The target is an SCP2 domain-containing protein from Mycobacterium.

Target sequence: MTQTYPFLSEQWFGAVKDLLADGEPELPEPLRGLVVNVNVTDVGVQTTYRGCWFEPGFSDDAEAALTTTSQLAYDVMIEKNLALGVRAIATGKAKLKGDKTKMMKLRAVRPTAAQEAFEQCVREVTRL

Starting nanobody, numbered sequentially along the chain: EVQLVESGGGLVQAGGSLRLSCVASGIITDDDMMAWYRQPPGNERDWVATIWEDSTFYADSVKGRFTVSRDNAKNTLYLQMNSLEPEDTATYYCWDLIRDIWGQGTLVTVSS

Backbone model:
């Protein structure tokens, strides 16, 4: 049975890093090189999203910034409830800055099989 | 540069109706996320309604009374406001989330 870690904890970031050490997944072209800073306000966590994984801290190279809560980030980015993400932006519960056109268009990008497998591994090590 | 201009505000009696318009100076499409916000006197701007593609979203306080719609051929966003209450008194702003531009607002006053 796979051990789980609290979402956005130091242990969780370590688990994600270990999954990446087994090989970065091949991503569809729009996700390659994506850098988005994510500020998770209710838990005070700053993280960088790189197309299908998270790293601790912000990057100076980010092309967009998202301000959100841990529950929304989990539901949208871990459980992949993209419709909830659109609603959160539409209602102001999450805030998006930077290249908004690109970010909104990402919802239509079909994941590769490698991306789906990696995201499933991340879900299996994640508890909210 | 796209600009947004609201119109249709005014004084209306409680229980009445009013339709606001927001005309964009450029082409808008279903991919544009357009919203109405309102700022009651002395308060922060509050979200009212959003339209994106075929989807509409409403704040709980206006659901069932207000309808957001758009006419892309006229580059116009609408807000139909029915069953108006004094608490609906505010300056109403239209917002294009993608372009991050706001109109200058139109004042709606609902008298009791």
């Amino acid at each position: 049975m796979t051990q789980t870690y609290p979402f956005l904890s130091e242990q969780w970031f370590g688990a994600v890093k270990d999954l990446l050490a087994d090989g970065e997944p091949e991503l569809p072209e729009p996700l390659r090189g994506l850098v988005v800073n994510v500020n998770v306000t209710d838990v005070g966590v700053q993280t960088t999203y790189r197309g299908c994984w998270f790293e601790p801290g912000f990057s100076d190279d980010a092309e967009a910034a998202l301000t959100t809560t841990s529950q929304l980030a989990y539901d949208v980015m871990i459980e992949k409830n993209l419709a909830l993400g659109v609603r959160a932006i539409a209602t102001g519960k999450a805030k998006l800055k930077g290249d908004k056109t690109k970010m909104m268009k990402l919802r239509a990008v079909r994941p590769t099989a490698a991306q789906e497998a990696f995201e499933q591994c991340v879900r299996e090590v994640t508890r909210l | 540069e796209v600009q947004l201009v609201e119109s249709g505000g005014g004084l209306v009696q409680a229980g009445g109706s009013l339709r606001l318009s927001c005309v964009a100076s450029g082409i808008i499409t279903d991919d544009d996320m357009m919203a109405w916000y309102r700022q009651p006197p002395g308060n922060e701007r509050d979200w009212v309604a959003t339209i994106w593609e075929d989807s509409t979203f409403y704040a709980d306080s206006v659901k069932g009374r207000f309808t957001v719609s758009r006419d892309n051929a006229k580059n116009t966003l609408y807000l139909q406001m029915n069953s108006l209450e004094p608490e609906d008194t505010a300056t109403y702003y239209c917002w294009d989330l993608i372009r991050d531009i706001w109109g200058q607002g139109t004042l709606v006053t609902v008298s009791s």

All structures and outcomes here are computed, with each mutation judged from a predicted complex and nothing measured in the laboratory.

## Variant 1: D100R

The D100R mutation, in CDR3 of the nanobody, gives a large predicted loss relative to the starting design. The original aspartate only grazes a target lysine that happens to share its number, K100. With arginine in its place, the nanobody can no longer be positioned reliably on the target.

Charges act over a distance, so even a residue with little direct contact can matter. A likely explanation is that the mutation turns an attraction to the lysine into a repulsion. The starting design remains the best design so far.

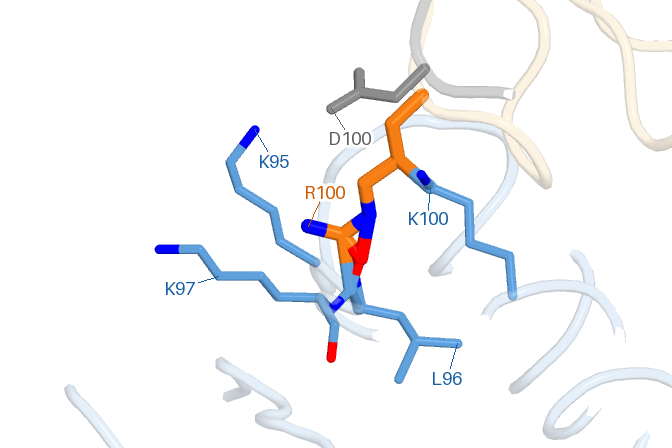
Close-up of D100R near target K95, L96, K97 and K100, with the old side chain in gray, the new one in orange and the target's residues in blue. Only one of the repeated predictions is pictured each time, with dashes for its possible hydrogen bonds; the discussion ignores those that don't recur across predictions.

## Variant 2: D31R

Making D31R in CDR1 leads to a predicted loss. In the starting design, the nanobody's D31 forms a salt bridge with target K105, whereas the variant has no dependable modelled arrangement. Arginine cannot pair with lysine as aspartate does, and bringing their positive charges together probably adds a penalty to the cost of the broken bridge. D31 is retained.

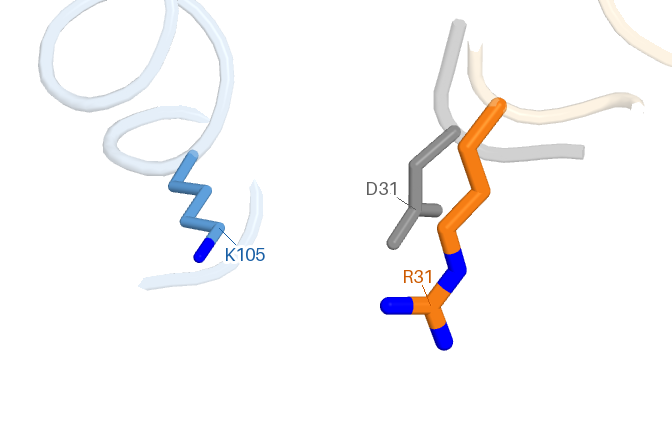
The D31R mutation, shown with target K105.

## Variant 3: M33F

For M33F, also in CDR1, the result is a predicted loss. The nanobody's methionine rests against target A90, and once it becomes phenylalanine the placement of the nanobody is uncertain.

Both side chains are hydrophobic, which points to shape as the difficulty. Methionine is slender and can bend to follow a surface, while a phenyl ring is broad and rigid and may not fit the same space. The starting design is still the best design so far.

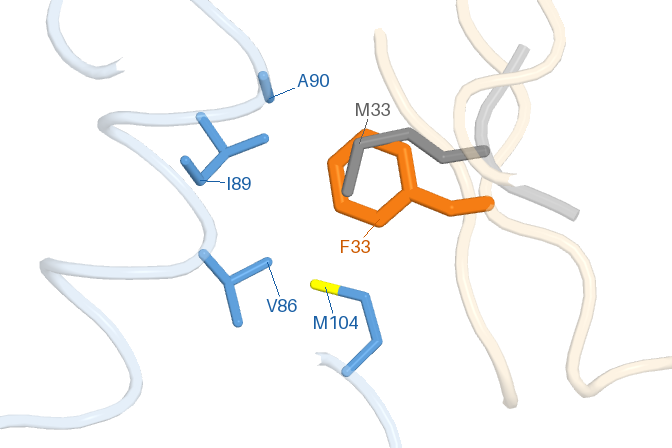
M33F alongside target V86, I89, A90 and M104.

## Variant 4: L97I

The CDR3 mutation L97I produces a predicted gain. The nanobody's leucine lies against target I89 and makes a backbone hydrogen bond to target K100. Isoleucine preserves the hydrogen bond but gives up the contact with I89.

These contacts do not explain the improvement. One possibility is that isoleucine, which branches closer to the main chain, steadies the loop in a shape suited to the hydrogen bond. L97I is carried forward, and this variant becomes the best design so far.

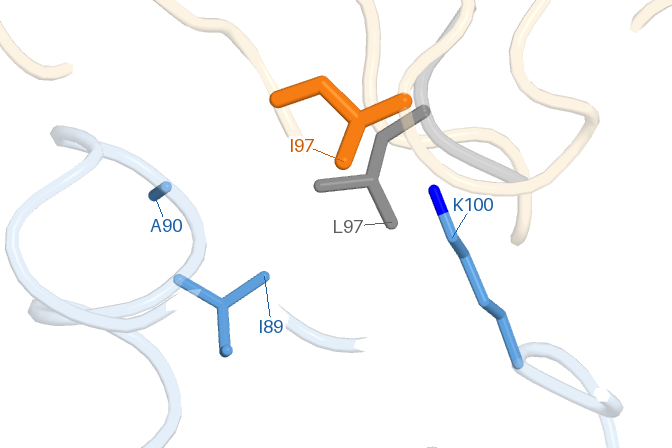
L97I with target I89, A90 and K100.

## Variant 5: F57W

Adding F57W in CDR2 brings a predicted gain over the L97I design. Phenylalanine at this nanobody position touches target R87 and A90. Tryptophan keeps those contacts and extends to V86 and T91.

These target residues lie along one face of a helix, on neighbouring turns. The larger ring system of tryptophan can span that face, and the extra surface it buries is a plausible source of the gain. The best design so far is now L97I+F57W.

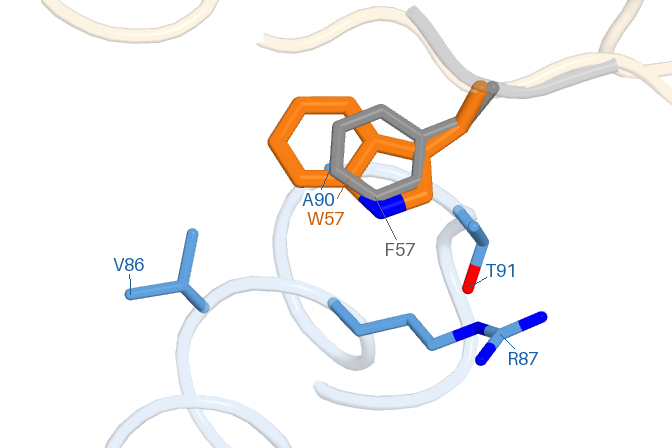
F57W and target residues V86, R87, A90 and T91.

## Variant 6: D100S

A predicted loss follows when D100S is introduced into CDR3 of L97I+F57W. The nanobody's aspartate makes only marginal contact with target K100, while the serine forms a hydrogen bond to it.

A new hydrogen bond is therefore no guarantee of a better design. Serine removes a negative charge near the lysine, and an exposed hydrogen bond, competing with water, may be poor compensation. This reading also fits D100R, where reversing the charge causes a larger predicted loss than neutralizing it does here, although the backgrounds differ. The aspartate stays.

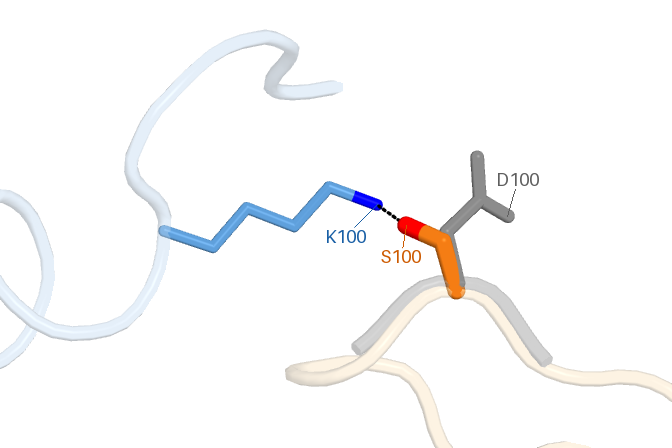
The D100S mutation next to target K100.

## Variant 7: M33F

Made this time on L97I+F57W, M33F results in a large predicted loss. In this background the nanobody's M33 touches target I89 as well as A90, and the phenylalanine variant again lacks a trustworthy modelled complex.

The mutations gained elsewhere evidently do not make the ring acceptable. With methionine now fitted against more of the helix, there may be even less room for a rigid replacement. M33 is kept.

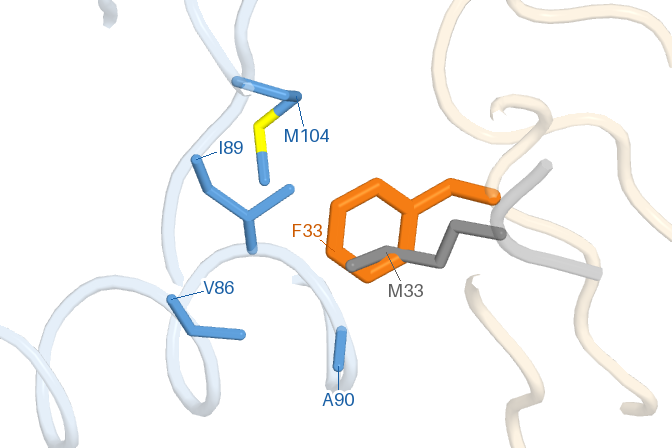
M33F in the L97I+F57W design, with target V86, I89, A90 and M104.

## Variant 8: T50N

T50N, in CDR2, incurs a large predicted loss against the best design so far. The nanobody's threonine both nestles against target A90 and forms a hydrogen bond to that residue's backbone. With asparagine, the prediction does not settle on a clear way for the proteins to meet.

Threonine offers a hydroxyl and a methyl group in a compact side chain. Asparagine can also donate a hydrogen bond, but its donor sits farther from the main chain and it has no methyl group, so it probably cannot reproduce this close fit. The mutation is discarded.

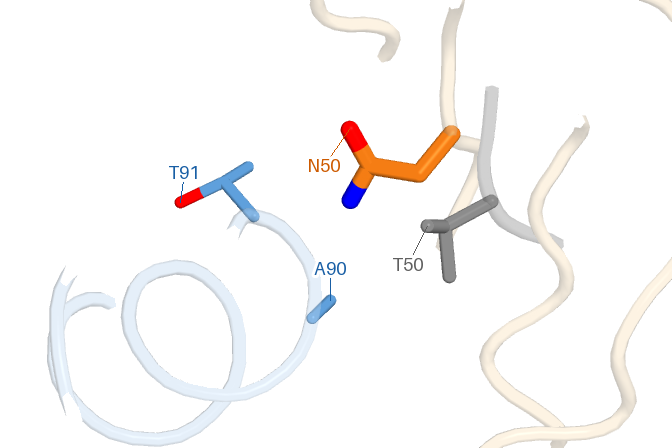
T50N beside target A90 and T91.

## Variant 9: W52R

The outcome of W52R in CDR2 is a large predicted loss. The nanobody's tryptophan lies across target V86, M104 and R107, and the arginine variant cannot be placed with any certainty.

Valine and methionine present a nonpolar surface that suits an aromatic ring, and the side chain of R107 can also lie against one. The mutation removes that ring and brings a positive charge toward R107. Either effect could contribute, and this variant does not separate them. L97I+F57W remains the best design so far.

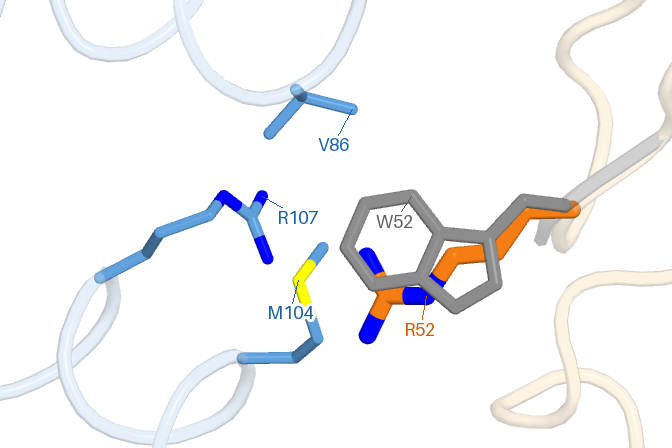
The W52R variant overlaid on the earlier design's pose, with target V86, M104 and R107.

## Variant 10: M33V

With M33V in CDR1, the design suffers a large predicted loss. Methionine at this nanobody position reaches target I89 and A90, but valine leaves the modelled complex poorly defined.

Valine is short and branched, so it may fall short of the helix or crowd its own neighbours. Since the bulkier phenylalanine also gives a predicted loss, hydrophobicity alone seems insufficient here. The position appears to need the reach and flexibility of methionine, which is retained.

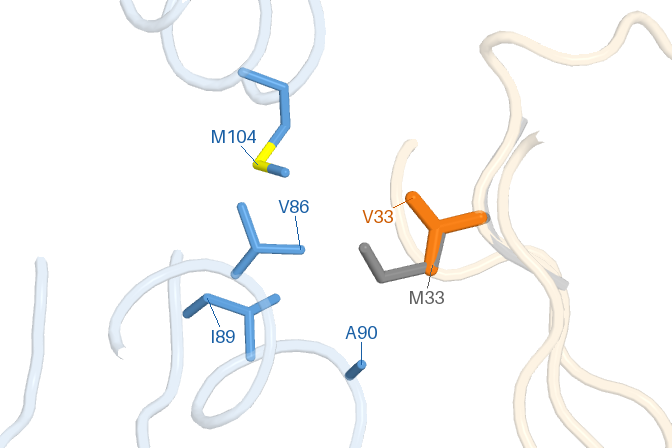
The M33V variant superimposed on the earlier design's pose, with target V86, I89, A90 and M104.

## Variant 11: E53P

Introducing E53P into CDR2 causes a predicted loss. In the best design so far, the nanobody's E53 only brushes target R107, although it forms a salt bridge with that residue in the starting design. Proline makes no consistent contact with the target, and the contact between nanobody M33 and target I89 disappears as well.

The mutation removes a negative charge near an arginine and restricts the loop's backbone. The change at M33 suggests that the disturbance spreads beyond the mutated site, perhaps through a small shift in how the nanobody sits. E53 stays in place.

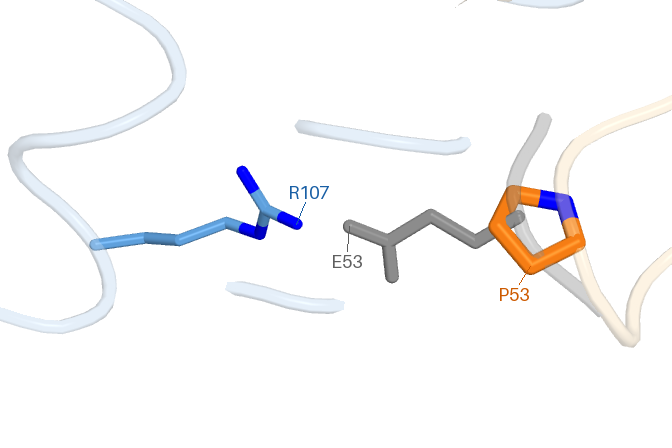
E53P shown with target R107.

## Variant 12: I98D

In CDR3, I98D yields a large predicted loss. The nanobody's isoleucine sits against target K100 and T101, whereas the aspartate variant has no reliable position on the target.

An acid beside a lysine might seem a good match, but lysine has a long hydrocarbon stem beneath its charged tip. Isoleucine probably uses that stem, together with the threonine, as a nonpolar surface. Aspartate would cover it poorly and would pay a price for shedding water. The best design so far is unchanged.

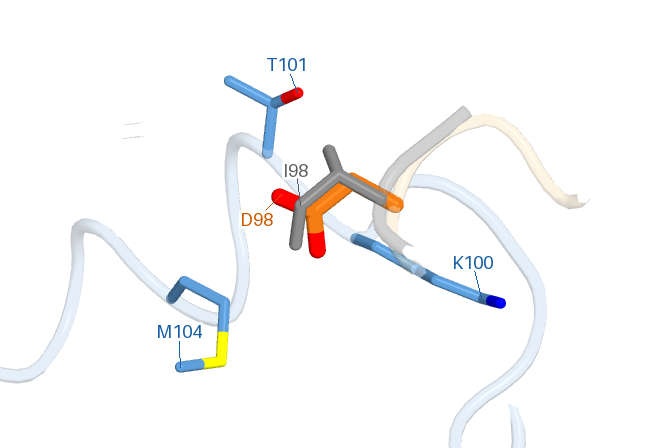
The I98D variant overlaid on the earlier design's pose, with target K100, T101 and M104.

## Variant 13: T50Q

A large predicted loss comes from T50Q in CDR2. The nanobody's T50 supplies a close contact with target A90 and a hydrogen bond to its backbone, and with glutamine the arrangement of the complex becomes doubtful.

Glutamine carries the same amide as asparagine on a longer chain, and the extra reach does not help. A backbone partner has little freedom to move toward or away from a side chain, so both results suggest a tight site that needs a short hydrogen-bonding group. Threonine is kept.

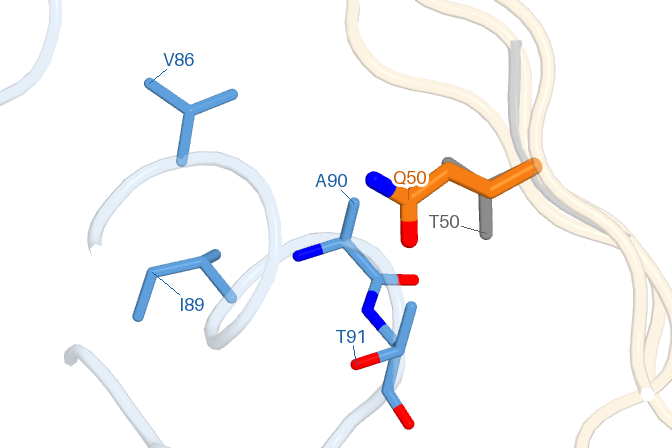
The T50Q variant superimposed on the earlier design's pose, with target V86, I89, A90 and T91.

## Variant 14: W52Y

W52Y in CDR2 delivers a predicted gain. Like the tryptophan it replaces, the nanobody's tyrosine lies against target V86 and M104, but it engages R107 through a hydrogen bond where tryptophan simply rests against it. Elsewhere, nanobody I98 loses contact with target T101.

Tyrosine seems to suit the mixed character of this patch, with a ring for the nonpolar residues and a hydroxyl for the arginine. Unlike D100S, it adds a hydrogen bond while preserving the main chemical feature of the old side chain. The mutation is carried forward, making L97I+F57W+W52Y the best design so far.

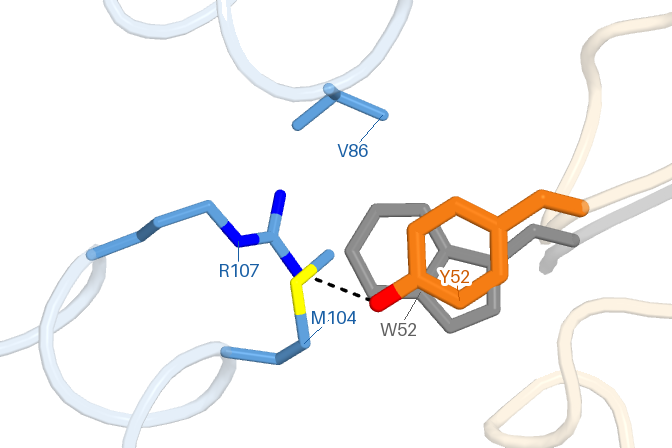
W52Y with target V86, M104 and R107.

## Variant 15: I98G

Applied to L97I+F57W+W52Y, the CDR3 mutation I98G gives a large predicted loss. The nanobody's isoleucine still leans on target K100 in this design, while glycine makes only the faintest contact with it.

Glycine removes the side chain and may also loosen the loop beside the backbone hydrogen bond made by nanobody I97. Because it adds no charge, the result suggests that the loss with I98D need not arise from charge alone. Both mutations take away nonpolar bulk, and I98 is retained.

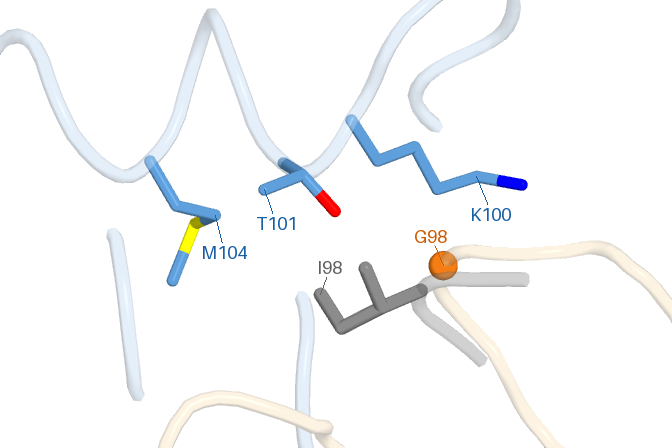
I98G near target K100, T101 and M104.

## Variant 16: Y52T

The Y52T mutation in CDR2 leads to a large predicted loss. The nanobody's tyrosine covers target V86 and M104 and hydrogen-bonds to R107, but with threonine no convincing complex emerges.

Threonine has a hydroxyl too, yet it is probably too short to reach the arginine or cover the nonpolar patch. Taken together, the results with tryptophan, arginine, tyrosine and threonine suggest that the aromatic ring is the main requirement and the hydroxyl a refinement. Y52 stays.

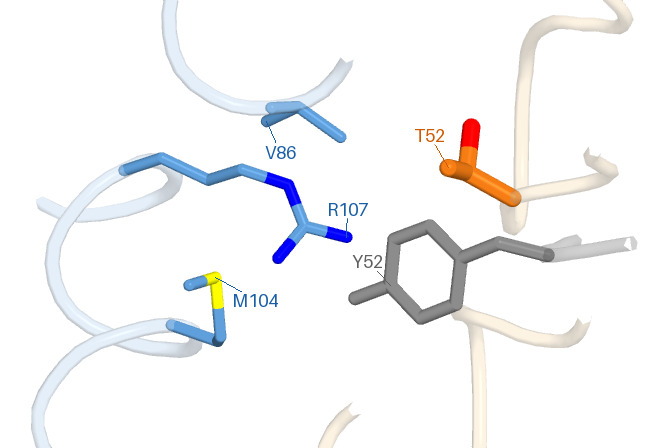
The Y52T mutation with target V86, M104 and R107.

## What the target favors

The best design overall is L97I+F57W+W52Y, which shows a large predicted gain over the starting nanobody and has a confidently modelled interface.

Final sequence: EVQLVESGGGLVQAGGSLRLSCVASGIITDDDMMAWYRQPPGNERDWVATIYEDSTWYADSVKGRFTVSRDNAKNTLYLQMNSLEPEDTATYYCWDIIRDIWGQGTLVTVSS

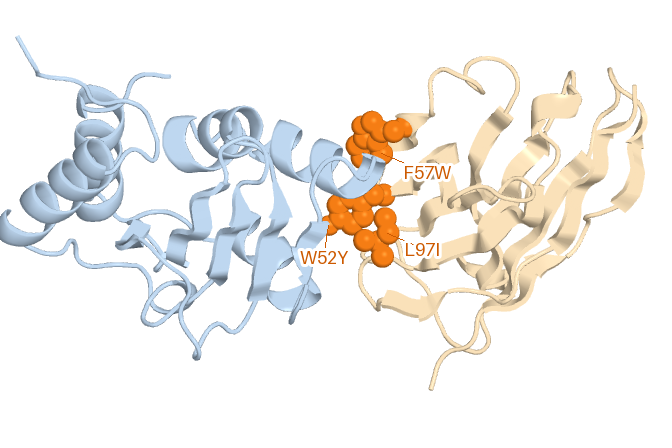
The whole final complex, with the target in pale blue, the nanobody in pale orange and the side chains that differ from the start as orange spheres.

The predictions favor close, well-shaped coverage of the target helix running from V86 to T91, with A90 at its centre. On the nanobody, this calls for a broad tryptophan at position 57, a flexible methionine at 33 and a compact threonine at 50. Framework W47, which is never varied, touches target T91 and joins T50 in hydrogen-bonding to the backbone of target A90.

The patch formed by target V86, M104 and R107 favors an aromatic residue at nanobody position 52, with tyrosine the best of those tried. Beside it, nanobody E53 forms a salt bridge with R107 in the final model. At target K100, the predictions favor isoleucine at nanobody position 97, which makes a backbone hydrogen bond, and nonpolar bulk at 98. They also favor keeping the aspartates at nanobody positions 31 and 100, although neither is among the main contacts of the final model.

The changes to avoid, by these predictions, are arginine facing the target's lysines or R107, amides at nanobody position 50, a rigid ring or short branched side chain at 33, proline at 53, and loss of the ring at 52 or the hydrophobic side chain at 98. Every predicted gain comes from a conservative mutation that keeps a residue's chemical character while adjusting its shape, reach or hydrogen bonding.